Let's begin with the surface our binder covers: a stretch of beta sheet where valines, leucines and two phenylalanines stand among small glycines and alanines. It belongs to a Burkholderia protein containing the YadA-like C-terminal membrane anchor domain of trimeric autotransporter adhesins.

Here is the target: MSVGSDTQQRQITNVAPGTQPTDAVNLQQLNSGMNNTLNQANNYTNSQVQSLRNNIDSVQKDSDGGAAAAMAVAGLPQPTRPGMNMVALASSVYRGQSGQALGLSRISENGRWVYKGAVTLNTRGAFGFVVGGGYQW

And here is our starting point, a three-helix minibinder of 71 residues: DPDEDALVAMIEKVAEGAINNKVGTEDAKELLKKHREIVEKRDEISEKEFLDALADLLFDFFLKLAEAMAQ

Structure prediction before any mutation:
């Protein structure tokens, strides 16, 4: 069954909105469904993008906190004489995060070995520990 | 003494930070316990003895952390 011909196409007008699975849909119904689907997809997409932005911000703050902790360690002094111990404190600020370090260091009795250790805290609540040593001649 | 108070407070923060981050938790609890005992007896010992005791305590804790890293 055909409504028109290859040379004379016909419109079907006055079509009520379909309600059953085998009903035809009218153009207004189709456009409304497509707009609703697009709005739902956009809303979902925007929600997911915002969640990712929040995660990226959190990761950046964690990274800045890590850098602040490392800067605090870099600021720790060490003893200058053989056989001396030093307990040292340092603090840092980096891109809105703060770090604190507590260091313990020693130069050996013959002056050839230097031992260092430090723990860190930062404003992100992270804890760090580092050890190092050197031999000098 | 304000300089001693800063060190005392920082050792407590370190022990609590280690516990909260689950790094050397039992060693950090022992650190905190011994730290409090040394602080409670501050007036019974010299400044040098106090600082030496705290340094020895910290050294033992750092050694335990370093041993854990090697495993």

Every verdict on binding comes from a predicted interface, so structures and outcomes alike are computed, not measured. The binder meets the sheet mainly through helices 1 and 3. Residues I name up to position 71 are the binder's, and higher numbers are the target's. Each variant is built on, and compared with, the best design so far, which I call the incumbent.

## Variant 1

We start with M10L, I11L, V23L and L65V. Met10 lies across the target's Leu89, Gln100, Ala101 and Leu102, and Ile11 grazes Leu102. Val23, in a loop, meets Phe127, while Leu65 meets Phe129.

The predicted call on these four: they sharply reduce binding. The binder has no reliable placement, so contacts can't tell us why. Notice that staying hydrophobic is no guarantee.

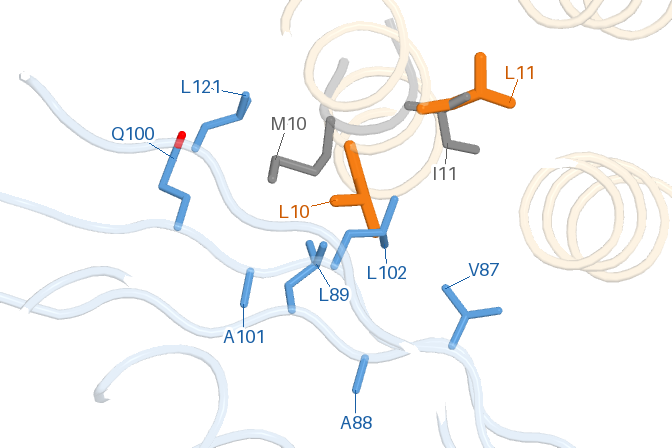
M10L and I11L, laid onto the earlier design's pose near Leu89, Gln100 and Leu102, with old side chains gray, new ones orange and target residues blue. Here and below, any dashes link polar atoms that lie close in one sampled model; some don't hold up in repeat predictions, and the text doesn't count them.

## Variant 2

Next come G17S and L58I. Gly17, on helix 1, just reaches Leu121 and Phe127; Leu58, on helix 3, rests on Val87 and Leu102.

Introduced into this binder, the pair improves predicted binding, and we keep both. Ile58 adds Leu104, Ser17 also brushes Gly125 and Ala126, and Leu65 gains Phe127. The fit may be snugger, though we can't divide the credit.

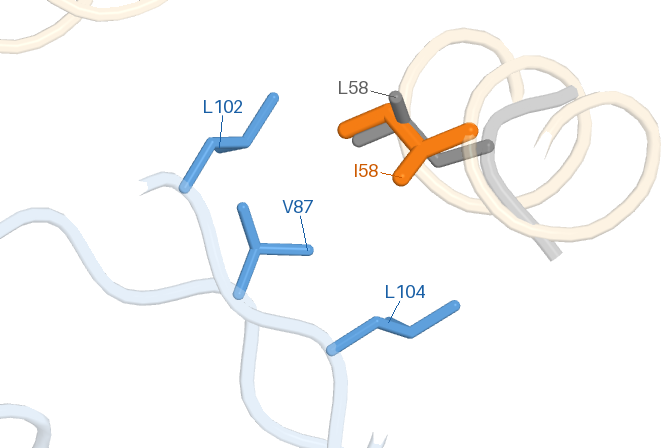
L58I beside the target's Val87, Leu102 and Leu104.

## Variant 3

Now take A6I and F62I. Ala6 skims Leu89, while Phe62, on helix 3, spreads over Leu104, Gly117, Ala118, Val119 and Phe129.

When you put these in, predicted affinity falls steeply. Ile6 settles against Leu89 and Ser17 against Phe127, but Ile62 loses Leu104 and Phe129, and Ala66 also leaves Phe129. Glycine leaves a low spot in a sheet, and a broad ring probably spans this one better than isoleucine can.

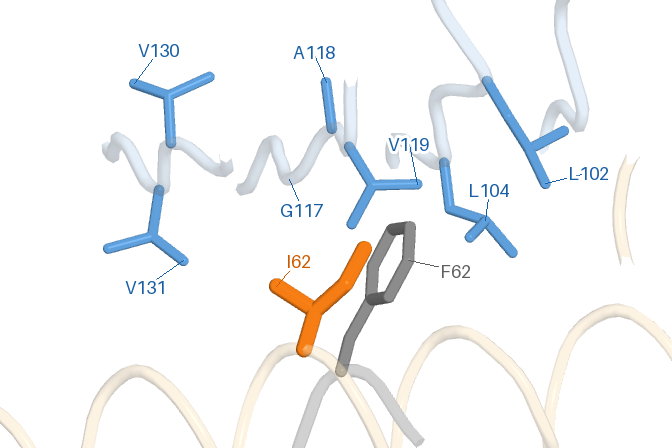
F62I among the target's Leu104, Gly117, Ala118 and Val119.

## Variant 4

Here we have L32K on helix 2 and L51M on helix 3. Neither leucine keeps contact with the target.

We look at the pair, and the prediction is enhanced binding, so both join the incumbent. The new side chains stay off the target too, leaving the gain unexplained by contacts.

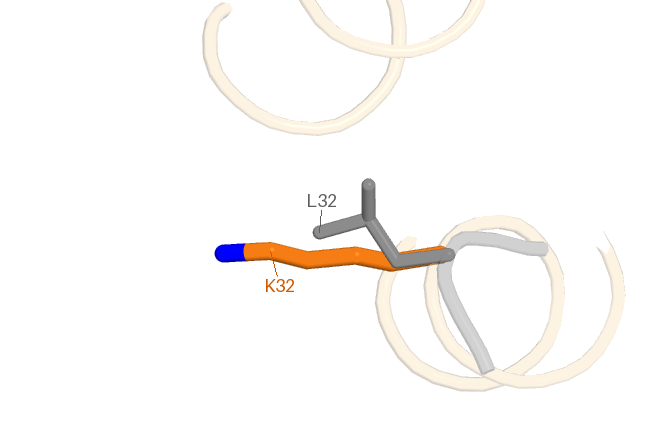
L32K, with no target residue near enough to draw.

## Variant 5

Consider S17D with L65K. Ser17 sits lightly against Leu121, Gly125, Ala126 and Phe127, and Leu65 leans on Phe127 and Phe129.

In this binder, the edits are predicted to impair binding severely, and no convincing complex emerges. Charged groups are costly to pull out of water, and these patches offer no opposite charge in return, which is a plausible cause.

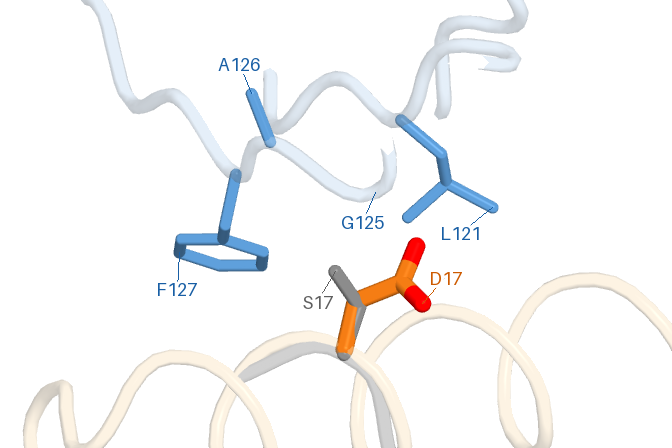
S17D near the target's Leu121, Gly125, Ala126 and Phe127.

## Variant 6

This variant combines K13Q, V23Y, I58D and F61W. In the incumbent, Lys13 lies against Leu121, Val23 and Phe61 both touch Phe127, and Ile58 covers Val87, Leu102 and Leu104.

Put them in, and computed affinity plunges, with no trustworthy arrangement to inspect. I suspect the aspartate, which would face three hydrocarbon side chains, but the bulkier rings could also crowd Phe127.

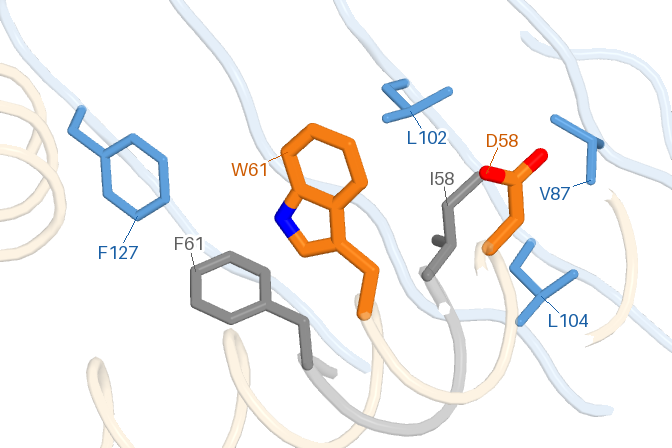
I58D and F61W with the target's Val87, Leu102, Leu104 and Phe127.

## Variant 7

Now we have K13R, N21T, F62R and L65P. Lys13 touches Leu121. Asn21 hydrogen-bonds to the backbone of Gly125 and rests on Ala126 and Phe127. Phe62 covers the patch around Gly117, and Leu65 meets both target phenylalanines.

The predicted call: greatly reduced binding, and the binder's position is unresolved. Arginine brings charge to a nonpolar patch and proline tends to break a helix, so either might be enough.

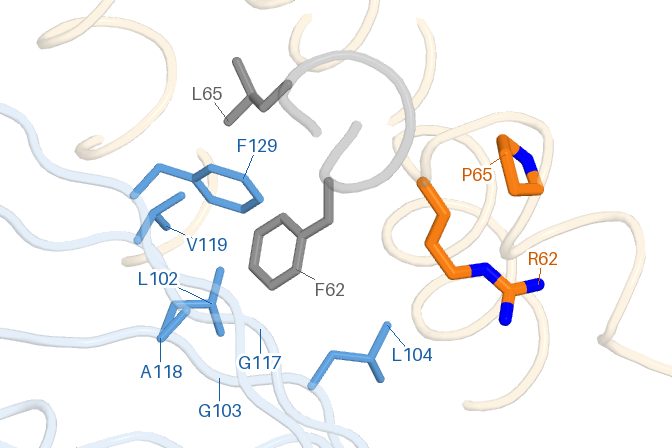
F62R and L65P near the target's Leu104, Gly117, Val119 and Phe129.

## Variant 8

Try V14I, V23M, A55K and M69V. Val14 sits on Leu102 and Val119, Val23 on Phe127, and Met69 on Phe129. Ala55 only grazes Val87 and Leu104.

Introduced together, they badly impair modelled binding. Yet Ile14 adds Leu121 and Phe127, Met23 keeps Phe127, Ser17 closes in on it, and Lys55 lies against Asn85, Val87 and Leu104. Val69 lets go of Phe129. More contact isn't necessarily better; crowding or a partly buried lysine may contribute, but the contacts don't settle it.

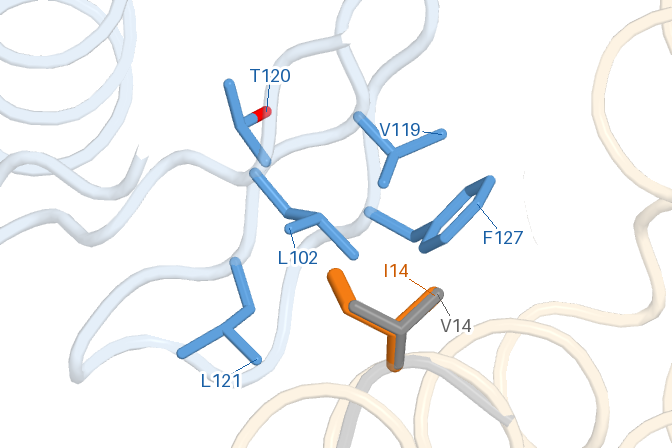
V14I among the target's Leu102, Val119, Leu121 and Phe127.

## Variant 9

S17G and I58L restore two starting residues. Ser17 is brushing the region around Gly125, and Ile58 touches Val87, Leu102 and Leu104.

When you put the originals back, predicted affinity falls. Gly17 no longer reaches Gly125 or Ala126, and Leu58 loses Leu104. That agrees with variant 2, again without separating the two edits.

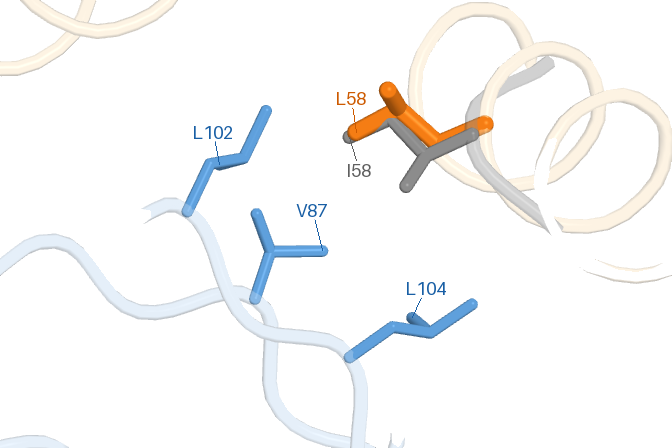
I58L beside the target's Val87, Leu102 and Leu104.

## Variant 10

Next are A18E and A66E. Ala18, on helix 1, sits against Phe127, and Ala66, on helix 3, against Phe129.

Looking at these, the prediction is much weaker binding, with no dependable pose. Small alanines probably let the helices approach those rings closely, whereas glutamate adds both bulk and charge.

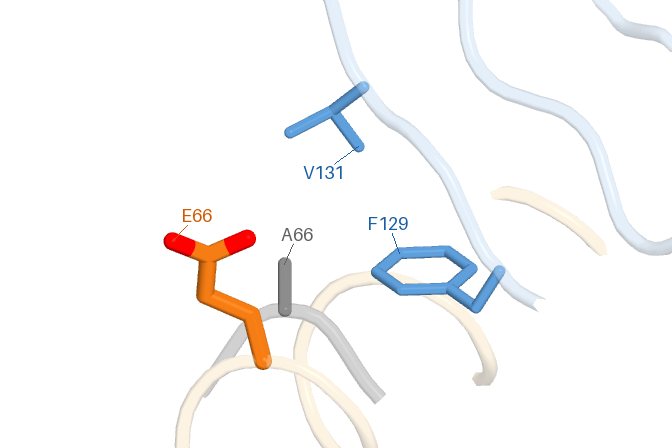
A66E near the target's Phe129 and Val131.

## Variant 11

Here S17G comes with M69A. Ser17 has its light contacts around Gly125, and Met69, near the end of helix 3, reaches Phe129.

Once introduced, the pair impairs predicted binding. Gly17 gives up Gly125 and Ala126, and Ala69 falls short of the target. Either loss could matter, as could glycine's tendency to loosen a helix.

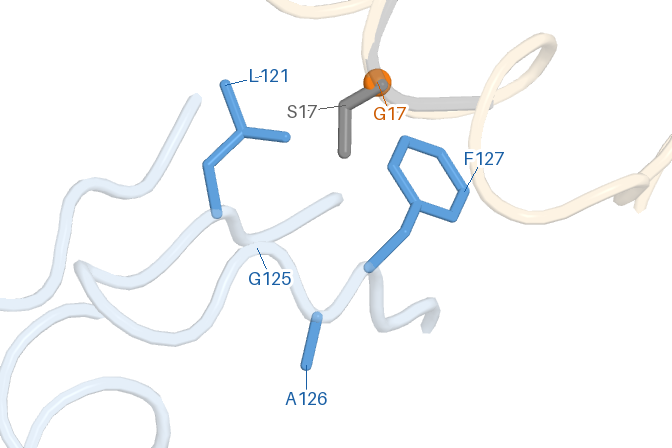
S17G with the target's Leu121, Gly125, Ala126 and Phe127.

## Variant 12

Take M10T, K33R, I58L and M69A. Met10 spans Leu89, Gln100, Ala101, Leu102 and Leu121, while Lys33, on helix 2, is off the interface. Ile58 covers Val87, Leu102 and Leu104, and Met69 meets Phe129.

With these in the binder, expected affinity drops. Thr10 retains only Leu89 and Leu102, Leu58 loses Leu104, and neither Arg33 nor Ala69 holds a contact. Several small losses may be adding up.

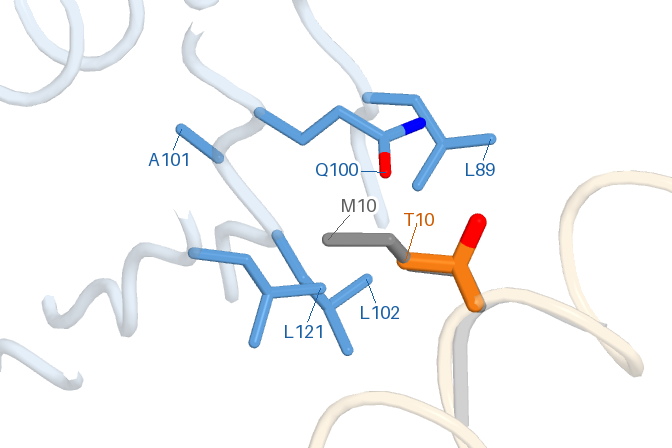
M10T against the target's Leu89, Gln100, Ala101, Leu102 and Leu121.

## Variant 13

Now consider D3F, K22G, G24I and F59L. Asp3, early in helix 1, makes no lasting contact, nor do Lys22 and Gly24 in the loop. Phe59 rests on Leu104.

The predicted call: enhanced binding, and all four carry forward. Phe3 reaches Leu89, as Leu7 now does, and Leu59 keeps Leu104, although Asn21 loses Ala126. The edited loop residues remain off the target. Fuller coverage of Leu89 is a reasonable explanation, but a reshaped loop could contribute too.

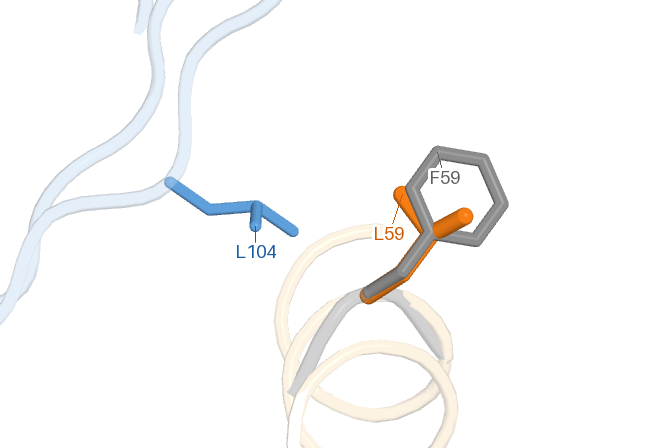
F59L beside the target's Leu104.

## Variant 14

This one brings F3R, A6I, F62V and L65V. Phe3 lies on Leu89, which Ala6 just skims. Phe62 covers the Gly117 patch, and Leu65 bridges Phe127 and Phe129.

Introduced into the incumbent, they strongly impair predicted binding, and the complex can't be placed with confidence. Two short valines probably leave helix 3 underpacked, while arginine sets a charge beside Leu89.

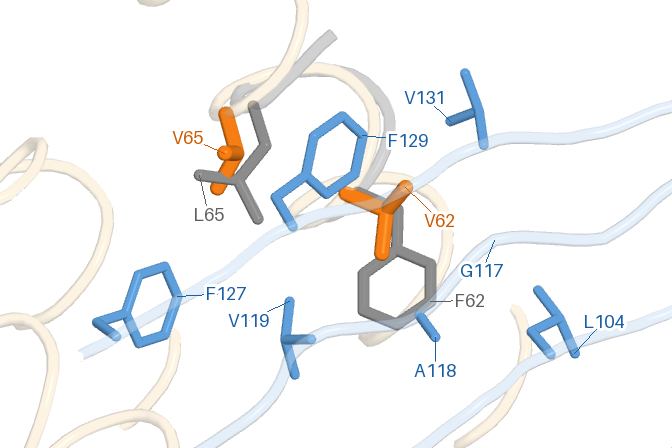
F62V and L65V near the target's Leu104, Val119, Phe127 and Phe129.

## Variant 15

What about K13I with L65W? Lys13 lies along Leu121, and Leu65 touches both target phenylalanines.

When you put these in, modelled affinity falls a long way. Ile13 keeps Leu121, and Trp65 reaches Val119 and Gly128 as well as both rings. But Val14 loses Leu102, and Asn21 loses its hydrogen bond to Gly125. My reading is that the large indole may shift helix 1 out of its seat.

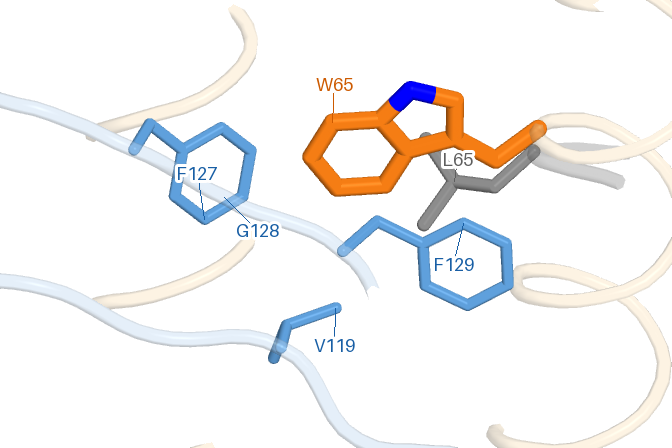
L65W among the target's Val119, Phe127, Gly128 and Phe129.

## Variant 16

Next we have P2N, L7V, M10T and M69A. Pro2 is off the interface, Leu7 touches Val87 and Leu89, Met10 covers its broad patch around Leu102, and Met69 meets Phe129.

We look at the four, and the prediction is essentially unchanged binding, so the incumbent stays. Val7 keeps both partners, Thr10 holds only Leu89 and Leu102, and Asn2 and Ala69 make no lasting contact. Val14 gains Leu121, perhaps compensating. Both methionines appear replaceable in this setting, so be cautious about blaming those edits for earlier setbacks.

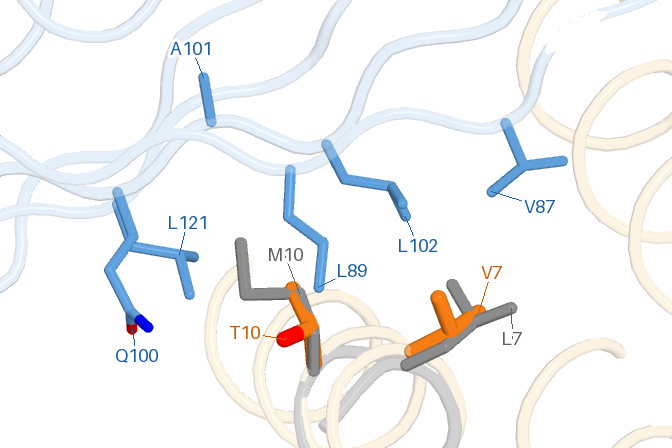
M10T and L7V with the target's Val87, Leu89, Leu102 and Leu121.

## Variant 17

Now L7V is paired with I58L. Leu7 sits on Val87 and Leu89, and Ile58 on Val87, Leu102 and Leu104.

Introduced here, they have little effect on predicted binding, and neither is kept. Val7 preserves its contacts, while Leu58 loses Leu104 and Val14 loses Leu102. So the reach from position 58 to Leu104 seems dispensable, at least in this combination.

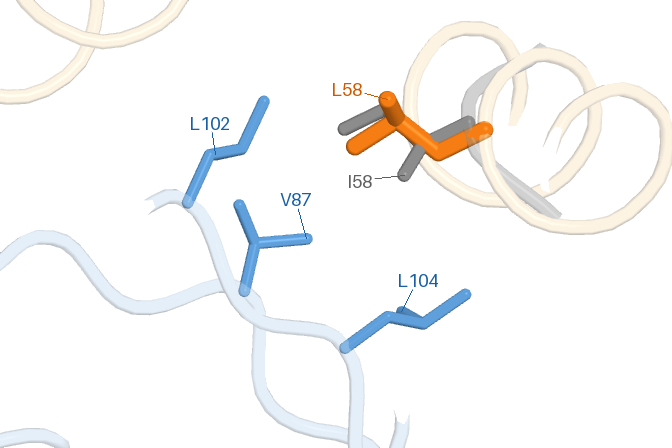
I58L facing the target's Val87, Leu102 and Leu104.

## Variant 18

Consider F3I, I11V, F62L and L65V. Phe3 rests on Leu89, and Ile11 grazes Leu102. Phe62 covers the Gly117 patch, including Val119, and Leu65 meets Phe127 and Phe129.

Put them into the binder, and computed affinity drops sharply. Ile3 leaves the target, Leu62 loses Val119, and Val65 loses Phe127, while Val11 still grazes Leu102. Ser17 moves onto Leu121, but Lys13 comes off it and Met10 loses Leu89. The smaller side chains seem to loosen both helices' fit.

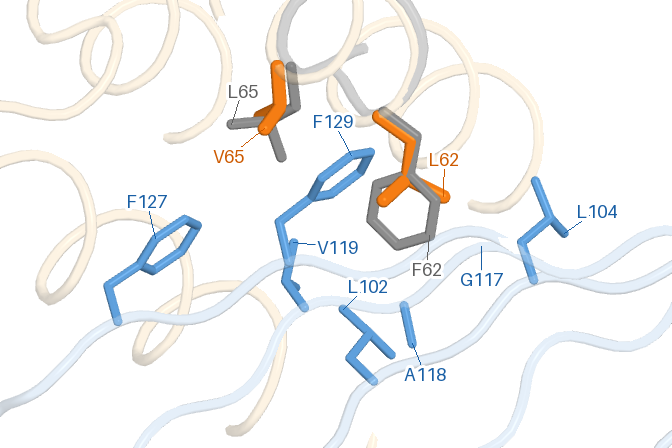
F62L and L65V among the target's Leu104, Val119, Phe127 and Phe129.

## Variant 19

Here are F3Y, L7K, A18M and L65I. Phe3 and Leu7 share Leu89, and Leu7 also touches Val87. Ala18 and Leu65 share Phe127, and Leu65 also touches Phe129.

The predicted call: far weaker binding, with no clear bound arrangement. Lysine on a nonpolar patch and methionine in an alanine's space are both suspects, as is the altered branching at position 65.

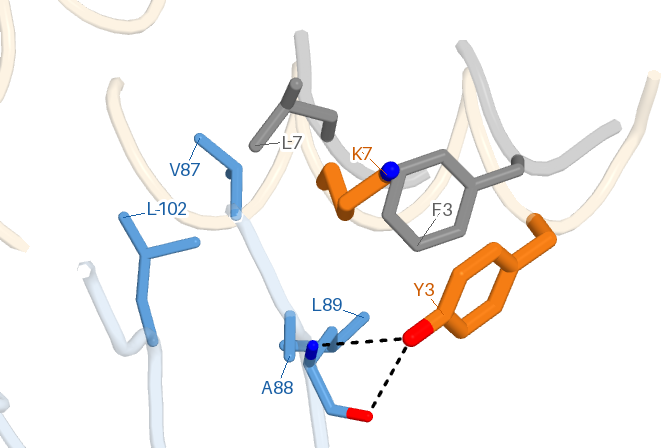
L7K and F3Y near the target's Val87, Leu89 and Leu102.

## What this target wants

The best design is variant 13, predicted to bind far better than the start. It carries D3F, G17S, K22G, G24I, L32K, L51M, L58I and F59L.

Its sequence is: DPFEDALVAMIEKVAESAINNGVITEDAKELKKKHREIVEKRDEISEKEFMDALADLILDFFLKLAEAMAQ

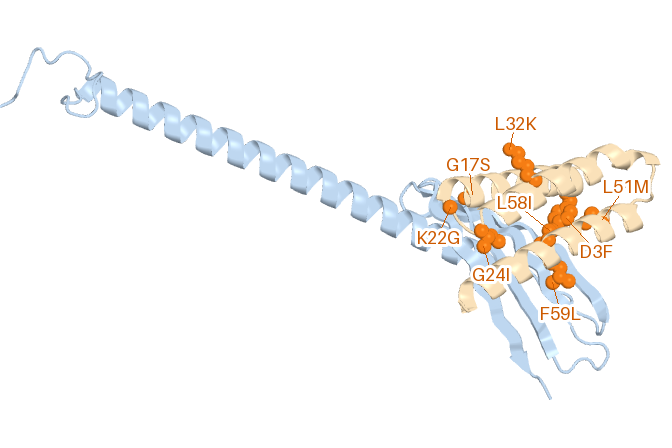
The whole final complex, with the target pale blue, the binder pale orange, and side chains that differ from the start as orange spheres.

The predictions favor a closely fitted hydrophobic face, though edits always come in groups, so each lesson about one position is an inference. On helix 3, they favor phenylalanine at 62, over the target's Gly117 patch, and leucine at 65, against Phe127 and Phe129. Every variant that changes either fares far worse. Medium aliphatic side chains at 58 and 59 suit the patch of Val87, Leu102 and Leu104.

On helix 1, they favor nonpolar coverage of Leu89 from Phe3 and position 7, and valine at 14 against Val119. Around Phe127, they favor small residues, Ser17 and Ala18, along with the loop's Val23 and Asn21, which hydrogen-bonds to Gly125. There is some latitude at 7, 10, 58 and 69.

What the predictions disfavor is new charge on the contact face, proline within helix 3, and either shrinking or enlarging the side chains at the heart of the interface.